Scientist: The target is RAC1 from Mytilus: MDRIQVKCVVMGDIKVGKTSLIMTYAYNIFQEEDIPLVFDFKTTVTANDKAVDLVLWDTCGSEDYNKLRPLSLPDTDVFFVCFSLNDPDSFDFIEQKCYPDIKLLCPNALTLLVGTKKDLINIGQNEQETREKDTSNLYAYKQGINLAERIQAVKYIECSAKTGEGIQSVLEEAIKCVFDKTKRFKKNNSKCNLL

The starting minibinder is: SEERRRGLIRYMAMIFVSLAERGREEILEELAEHILELNEKEYDIFLEAVRELLGPENEEAFRKAKRRIRRLLRKVRRRR

Co-folded model of the target and the binder:
Amino acid sequence: MDRIQVKCVVMGDIKVGKTSLIMTYAYNIFQEEDIPLVFDFKTTVTANDKAVDLVLWDTCGSEDYNKLRPLSLPDTDVFFVCFSLNDPDSFDFIEQKCYPDIKLLCPNALTLLVGTKKDLINIGQNEQETREKDTSNLYAYKQGINLAERIQAVKYIECSAKTGEGIQSVLEEAIKCVFDKTKRFKKNNSKCNLL
Amino acid sequence: SEERRRGLIRYMAMIFVSLAERGREEILEELAEHILELNEKEYDIFLEAVRELLGPENEEAFRKAKRRIRRLLRKVRRRR
């Protein structure tokens, strides 16, 4: 069976739950209580008759890591660019920091926009409150879609590491977009640039 | 803080192991500039993190990594 490796890097502000997302994949895939190394989690799935070795890298959004973070980005296939649905500053961080860094260092890498912590969006206690929450959530979802278009993300996905909602969709979409890009690679021979 | 510094050192070790595995020598040289700024205690923390990432029972891989790190650091020192 043919094997491919897919390097995924998780980016976002320091409070968006990047490490929790990676640990949720580790627990769900390996079903272990102990936490493996967060920055180099690997798993294998089968897709399109190939063994896909997924490697998930965490990053730190802290200023202390600014000089080291770019050294971790080369050879990335897919970026998971994360913001917290309940934190507008983390939403702004995507365009102010994450997207510019990706464009500079890995302009040909794929990007998924991920809205985390969906479980923190309150549910109404009656029909009136439920309708008001649904309307507010629809507007927030449209803002995520608009951001995804501005940063040229392949897709926008909302998820919760706590409830598991949307978590598997992020991995499935990462694999899908890599296979779609592989068809285009045979035409173009493009790769991530590095100084 | 000591915990933030330790986290940064472990991040350096993760970068080293990944780039060394892929043969990314120019990026390793940039990383080496940061490794050179570690004091003795911090360098020991860095080496222990590398050992953990390579599998602590794999002594041969760790010995090879230490030799590679030393050569890398000597190369970078000569350039100043």
């Amino acid at each position: 069976m043919d094997r491919i490796q897919v390097k995924c890097v998780v980016m976002g502000d320091i409070k968006v739950g990047k490490t929790s997302l990676i640990m949720t994949y580790a627990y769900n895939i390996f079903q272990e209580e102990d936490i493996p190394l967060v920055f180099d989690f690997k798993t294998t799935v089968t897709a399109n008759d190939k063994a896909v070795d997924l490697v998930l890298w965490d990053t730190c959004g802290s200023e202390d890591y600014n000089k080291l973070r770019p050294l971790s980005l080369p050879d990335t296939d897919v970026f998971f660019v994360c913001f917290s649905l309940n934190d507008p500053d983390s939403f702004d961080f995507i365009e102010q920091k994450c997207y510019p860094d990706i464009k500079l260092l890995c302009p040909n890498a794929l990007t998924l926009l991920v809205g985390t912590k969906k479980d923190l969006i309150n549910i109404g206690q009656n029909e009136q409150e439920t309708r008001e929450k649904d309307t507010s959530n629809l507007y927030a979802y449209k803002q995520g879609i608009n951001l995804a278009e501005r940063i040229q993300a392949v897709k926008y996905i909302e998820c919760s590491a706590k409830t598991g909602e949307g978590i598997q969709s992020v991995l499935e979409e990462a694999i899908k977009c890599v296979f779609d890009k592989t068809k285009r690679f045979k035409k173009n021979n493009s790769k991530c640039n590095l100084l | 803080s000591e915990e933030r510094r330790r986290g940064l050192i472990r991040y350096m070790a993760m970068i080293f192991v990944s780039l060394a595995e892929r043969g990314r020598e120019e990026i390793l040289e940039e990383l080496a500039e940061h490794i050179l700024e570690l004091n003795e205690k911090e360098y020991d923390i860095f080496l222990e993190a590398v050992r953990e990432l390579l599998g602590p029972e794999n002594e041969e891989a760790f010995r090879k990594a230490k030799r590679r790190i030393r050569r890398l650091l000597r190369k970078v020192r000569r350039r100043r």

Colleague: All structures and outcomes here are computed predictions, not measurements.

Scientist: Is the binder worse after G7->E, S18->Y and I27->L?

Colleague: No, it is predicted to bind better, and all three carry forward. On helix 1, S18 touched only target W57; the larger tyrosine also reaches K7 and D75 and hydrogen-bonds to P74's backbone, plausibly driving the gain. Binder E7 adds little, and L27 loses target L71.

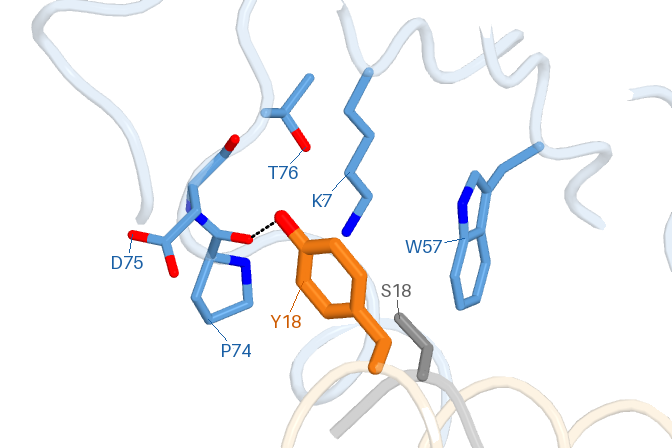
S18->Y near target K7, W57, P74 and D75, with the old side chain gray, the new orange and target residues blue. Only one of the repeated predictions is pictured each time, with dashes for its possible hydrogen bonds; only those that persist from model to model count as bonds in the text.

Scientist: Will E7->Q, I15->A, E52->R and L53->A let it engage more strongly?

Colleague: No, far less strongly in the prediction, with no reliable placement. Binder I15 sat against target W57, L68, L71 and S72, a largely hydrophobic patch that alanine probably cannot fill.

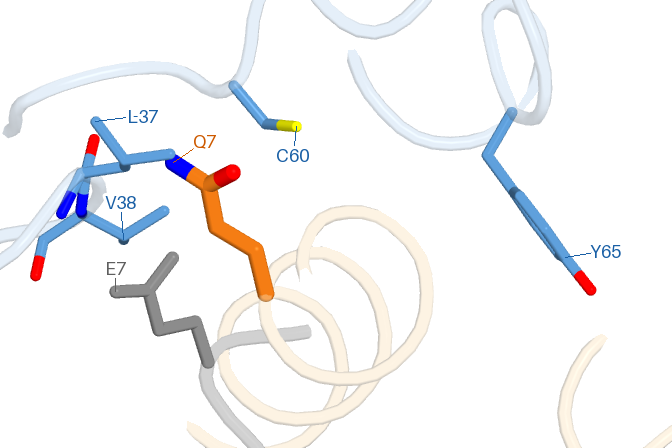
E7->Q near target L37, V38 and Y65.

Scientist: L8->F, R10->Q, R24->N and L53->I: gain, loss, or wash?

Colleague: A predicted loss. Binder F8 keeps leucine's partners, but neutral N24, in the loop, gives up the salt bridge to target D75. Binder I15 also leaves target W57. Either might contribute.

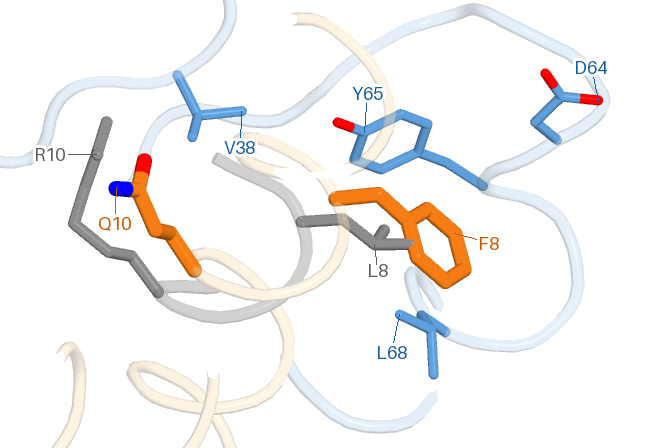
L8->F and R10->Q near target V38, Y65 and L68.

Scientist: Do E7->K, I15->P and E30->Q improve or spoil binding?

Colleague: They are predicted to spoil it badly. Of isoleucine's target partners, proline keeps only L71, and binder Y11 loses packing too. Proline lacks a backbone NH and may distort helix 1.

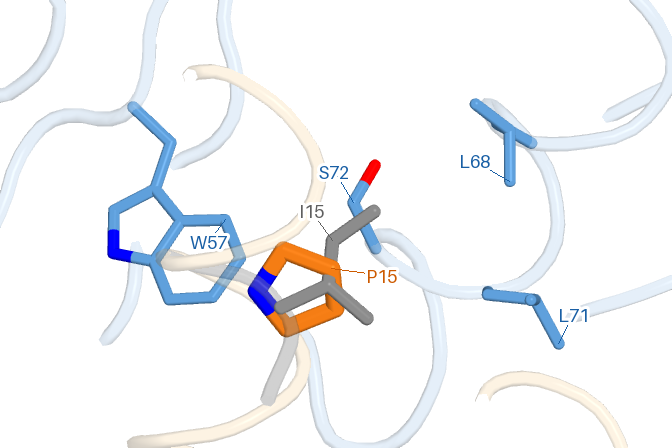
I15->P near target W57, L68, L71 and S72.

Scientist: Is it worse than the running best after R10->Y, Y11->E, I15->V and Y18->F?

Colleague: Yes, predicted binding is far worse, and the pose is uncertain. Binder Y11 lay against target W57, Y65 and L68, where a charged glutamate probably fits poorly. The other substitutions shrink position 15 and remove Y18's hydrogen-bonding hydroxyl, so blame is unclear.

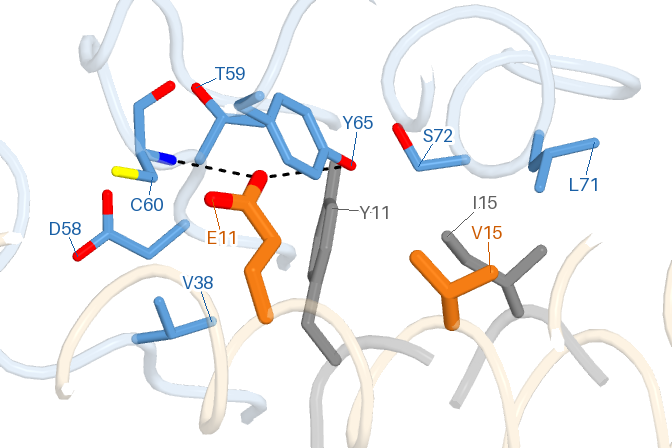
Y11->E and I15->V near target Y65, L71 and S72.

Scientist: Will E7->Y, L8->E, E30->L and L31->A strengthen engagement?

Colleague: No, the predictions weaken it greatly and settle on no pose. Binder L8 covered target Y65 and L68, and L31 covered L71. Charging one and shortening the other likely strips away hydrophobic packing.

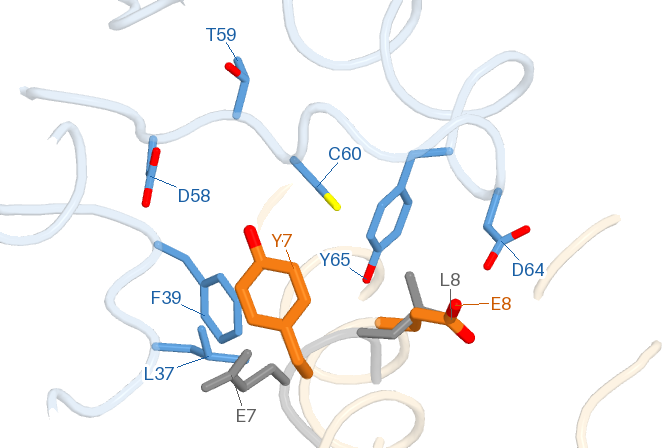
E7->Y and L8->E near target L37, D64 and Y65.

Scientist: Quick check on L8->I, Y11->F, L19->Y and E26->A: gain, loss, or wash?

Colleague: A predicted gain, making this the running best. Binder L19 only grazed target L71; tyrosine packs against W57, S72 and P74 and hydrogen-bonds to K7 and the S72 and P74 backbones. That may outweigh binder I8 losing target L68. Binder F11 drops its hydrogen bond to target S72 but reaches V38.

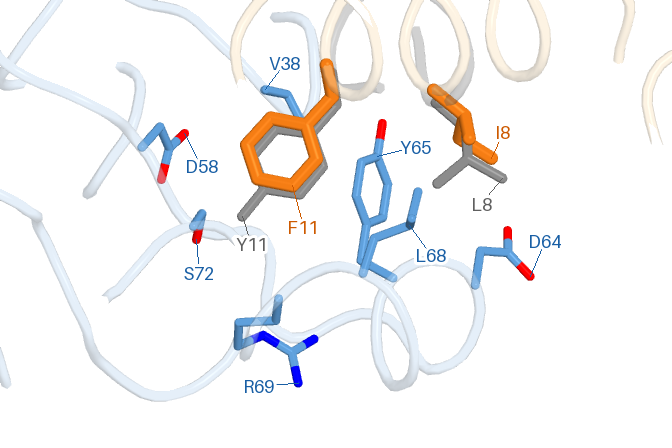
Y11->F and L8->I near target V38, Y65, L68 and S72.

Scientist: How do E7->M, I15->G and R24->W affect binding?

Colleague: They spoil it severely in the prediction, leaving no dependable pose. Binder E7 now bonds to target L37's backbone, and R24 pairs with target D75; neither replacement offers that chemistry. Glycine also removes position 15's side chain and may loosen the helix.

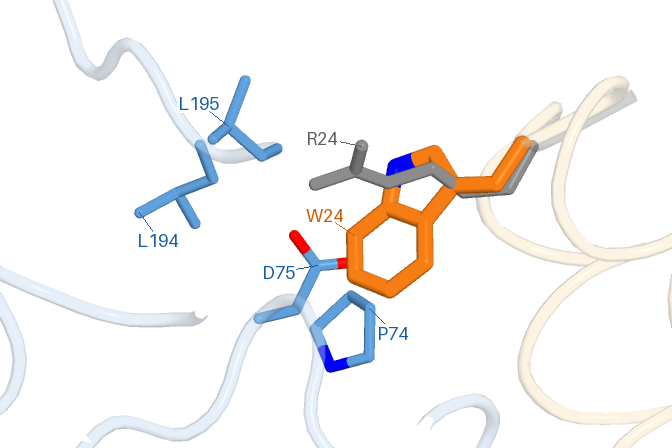
R24->W, overlaid on the earlier design's pose, near target P74 and D75.

Scientist: Is it a worse binder after I15->P, R22->F and E30->D?

Colleague: Yes, it is predicted to bind far worse. Proline retains only target W57, again suggesting a poor fit mid-helix. Phenylalanine cannot make R22's hydrogen bond to target Q5 or salt bridge to D75, and the shorter D30 scarcely reaches target L71.

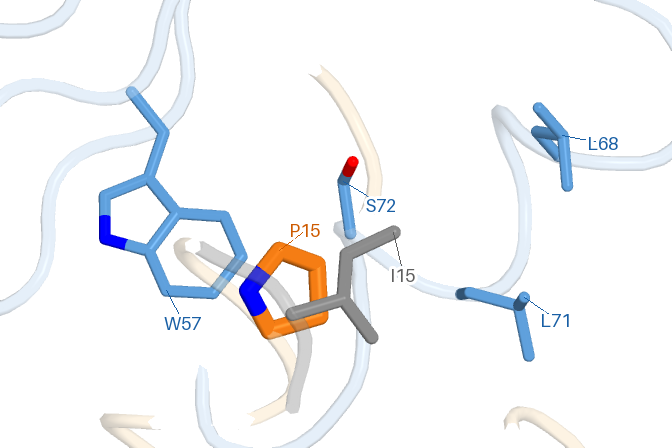
I15->P near target W57, L68, L71 and S72.

Scientist: Will R4->E, I15->L, Y19->N and R22->K give stronger engagement?

Colleague: No, much weaker by prediction. Binder E4 turns a salt bridge with target D64 into likely repulsion. N19 bonds to target L71's backbone but loses the ring's packing, and K22 loses target D75. Leucine preserves position 15's contacts, so it looks less suspect.

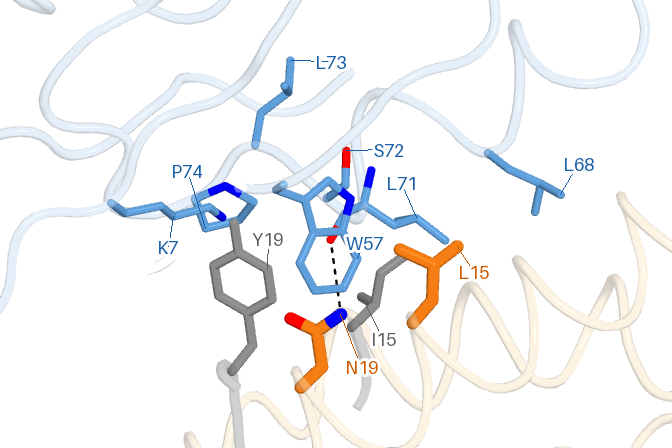
Y19->N and I15->L near target K7, W57, L71 and P74.

Scientist: Y18->S, R22->H, L27->Q and R70->E: gain, loss, or wash?

Colleague: A large predicted loss. Small S18 no longer reaches target K7, H22 loses the polar links to target Q5 and D75, and Q27 leaves target L71 and P74, which probably prefer a nonpolar neighbor. Binder position 70 makes no lasting contact.

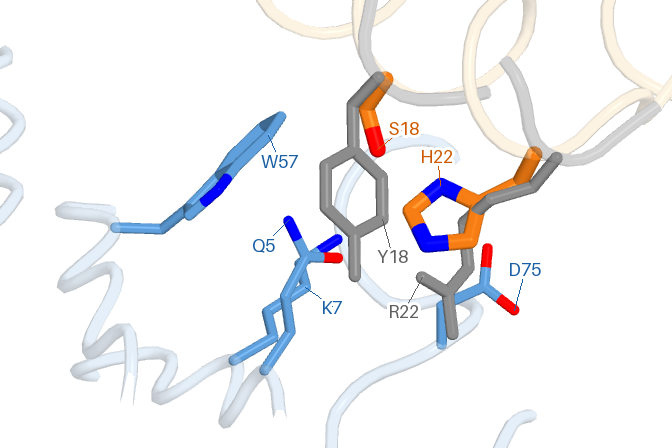
Y18->S and R22->H near target Q5, K7, W57 and D75.

Scientist: Would E7->L, M14->L, R22->K and R24->L help or harm binding?

Colleague: They are expected to harm it greatly. Both salt bridges to target D75 disappear, and binder L7 touches target F39 instead of bonding to L37's backbone. Binder L14 keeps methionine's partners, so the lost polar links seem the likelier cause.

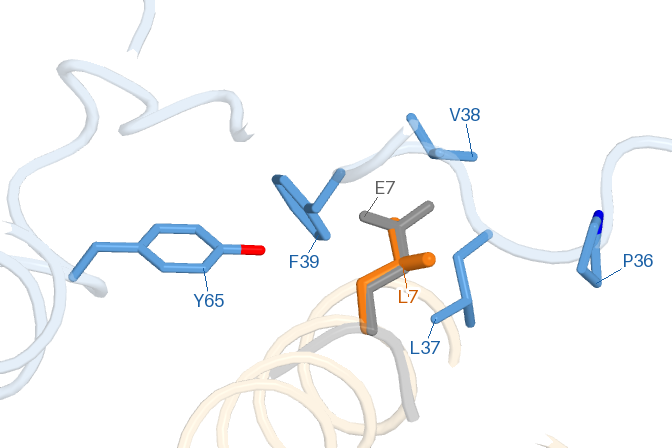
E7->L near target P36, L37 and F39.

Scientist: Is it worse than the running best after R24->M, L27->P and E30->R?

Colleague: Yes, predicted binding is worse. Methionine touches target D75 without pairing with its charge. Proline keeps target P74 but loses L71 and may strain helix 2. Binder R30 still rests on target L71.

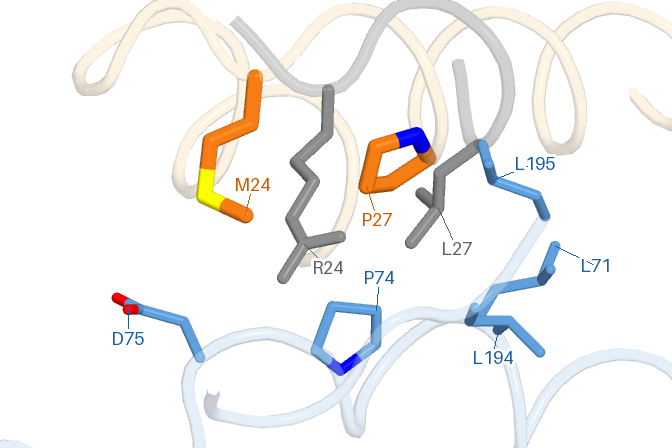
L27->P and R24->M near target L71, P74 and D75.

Scientist: Will E7->L, F11->L, Y19->F and L31->I let it engage more strongly?

Colleague: No, far less strongly, the predictions say. Without a hydroxyl, binder F19 makes none of tyrosine's hydrogen bonds. The smaller L11 loses target Y65 and S72, and binder L7 again lacks the backbone bond. All three could matter.

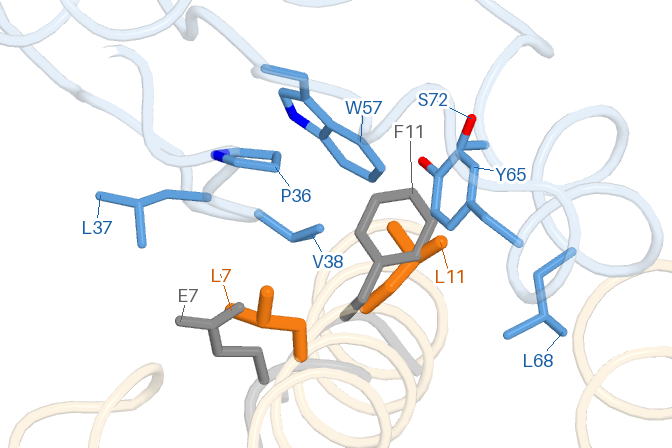
F11->L and E7->L near target L37, V38, Y65 and S72.

Scientist: L31->M, H34->V, Y43->F and R51->K: gain, loss, or wash?

Colleague: A predicted gain, and all four join the running best. On helix 2, M31 still meets target L71, while V34 keeps target K67 but loses L68. The helix 3 substitutions make no stable contact. Binder R4 trades its D64 salt bridge for target I35's backbone, and binder I8 gains target L37 and D64. These contacts don't clearly explain the improvement.

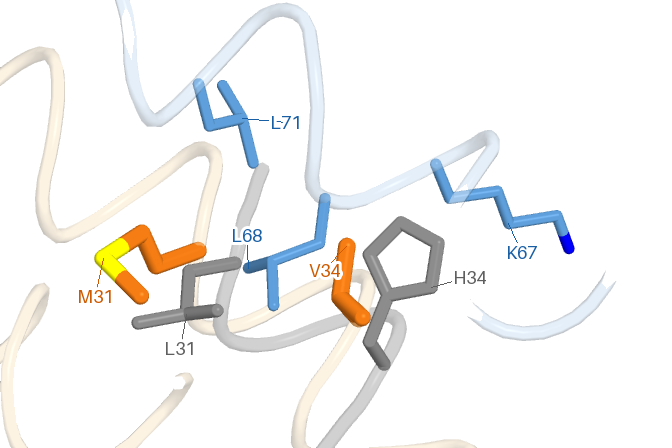
H34->V and L31->M near target K67, L68 and L71.

Scientist: Do Y19->F, R24->Q, E30->A and M31->Q improve or spoil binding?

Colleague: They spoil predicted binding badly. Binder F19 keeps target P74 but loses the hydrogen bonds to K7 and the L71 and P74 backbones, again suggesting the hydroxyl matters. Q24 forfeits the salt bridge to target D75, and A30 hardly touches target L71.

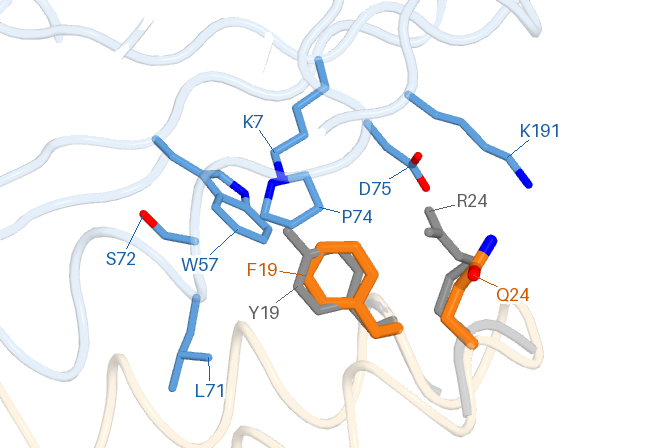
Y19->F and R24->Q near target K7, L71, P74 and D75.

Scientist: Is the binder worse after E3->R, E7->H, Y19->L and R22->H?

Colleague: Yes, far worse by prediction, and the pose moves. Binder H7 hydrogen-bonds to target Y65 instead of L37's backbone, while L19 and H22 lose their hydrogen bonds and merely brush the target. Losing anchors at both ends of helix 1 may let it slide.

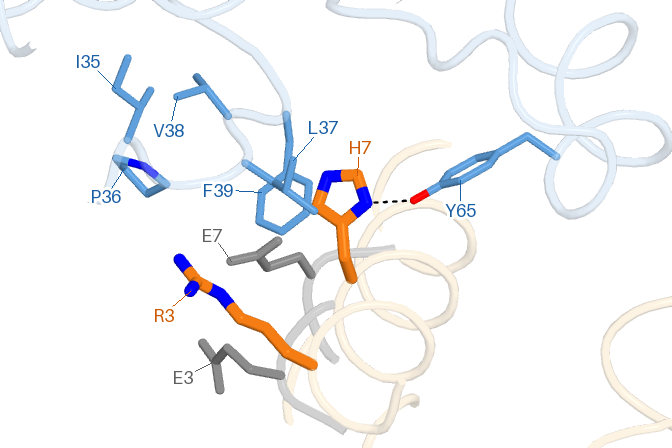
E7->H and E3->R near target I35, P36, L37 and Y65.

Scientist: Will E7->F, M14->S and Y19->M strengthen engagement?

Colleague: No, it is predicted to be much weaker. Binder F7 trades its backbone hydrogen bond for packing on target L37 and F39. S14 bonds to target D40 but leaves W57, and M19 only skims tyrosine's partners. The new contacts apparently don't compensate.

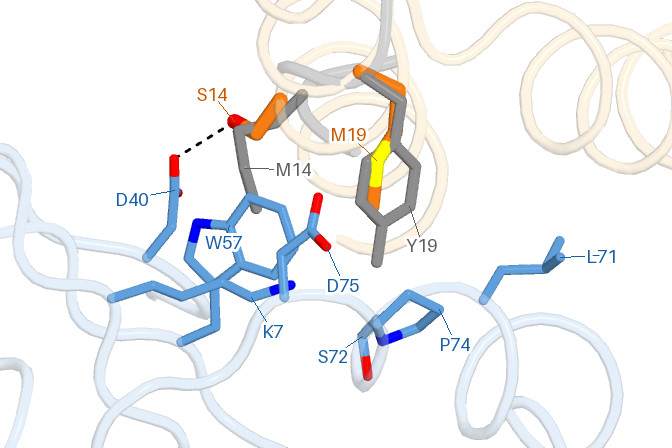
Y19->M and M14->S near target K7, D40, W57 and P74.

Scientist: Which design is best overall?

Colleague: The one carrying G7->E, L8->I, Y11->F, S18->Y, L19->Y, E26->A, I27->L, L31->M, H34->V, Y43->F and R51->K. It is predicted to bind far better than the start, with a confidently modelled interface: SEERRREIIRFMAMIFVYYAERGREALLEEMAEVILELNEKEFDIFLEAVKELLGPENEEAFRKAKRRIRRLLRKVRRRR

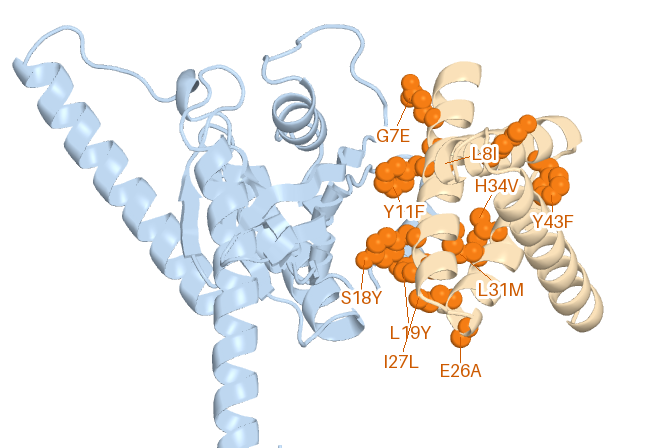
The whole final complex, with the target pale blue, the binder pale orange and side chains that differ from the start as orange spheres.

Scientist: What does this target want from a binder?

Colleague: The predictions favor a hydrophobic face on helix 1, with I8, F11, M14 and I15 covering target L37, V38, W57, Y65 and L68. On helix 2, L27 and M31 supply nonpolar contact with target P74 and L71.

Around that face, they favor tyrosines at binder positions 18 and 19, the first packing on target K7 and W57, the second bonding to K7 and the backbone around P74. Binder R4 and E7 hold the target's I35 to L37 backbone, R22 bonds to target Q5, and R24 pairs with target D75.

They disfavor proline in these helices, small residues at 15, acids at 4, 8 or 11, replacing Y19, and losing the positive charge at 24. Since substitutions always come in groups, each preference is an inference.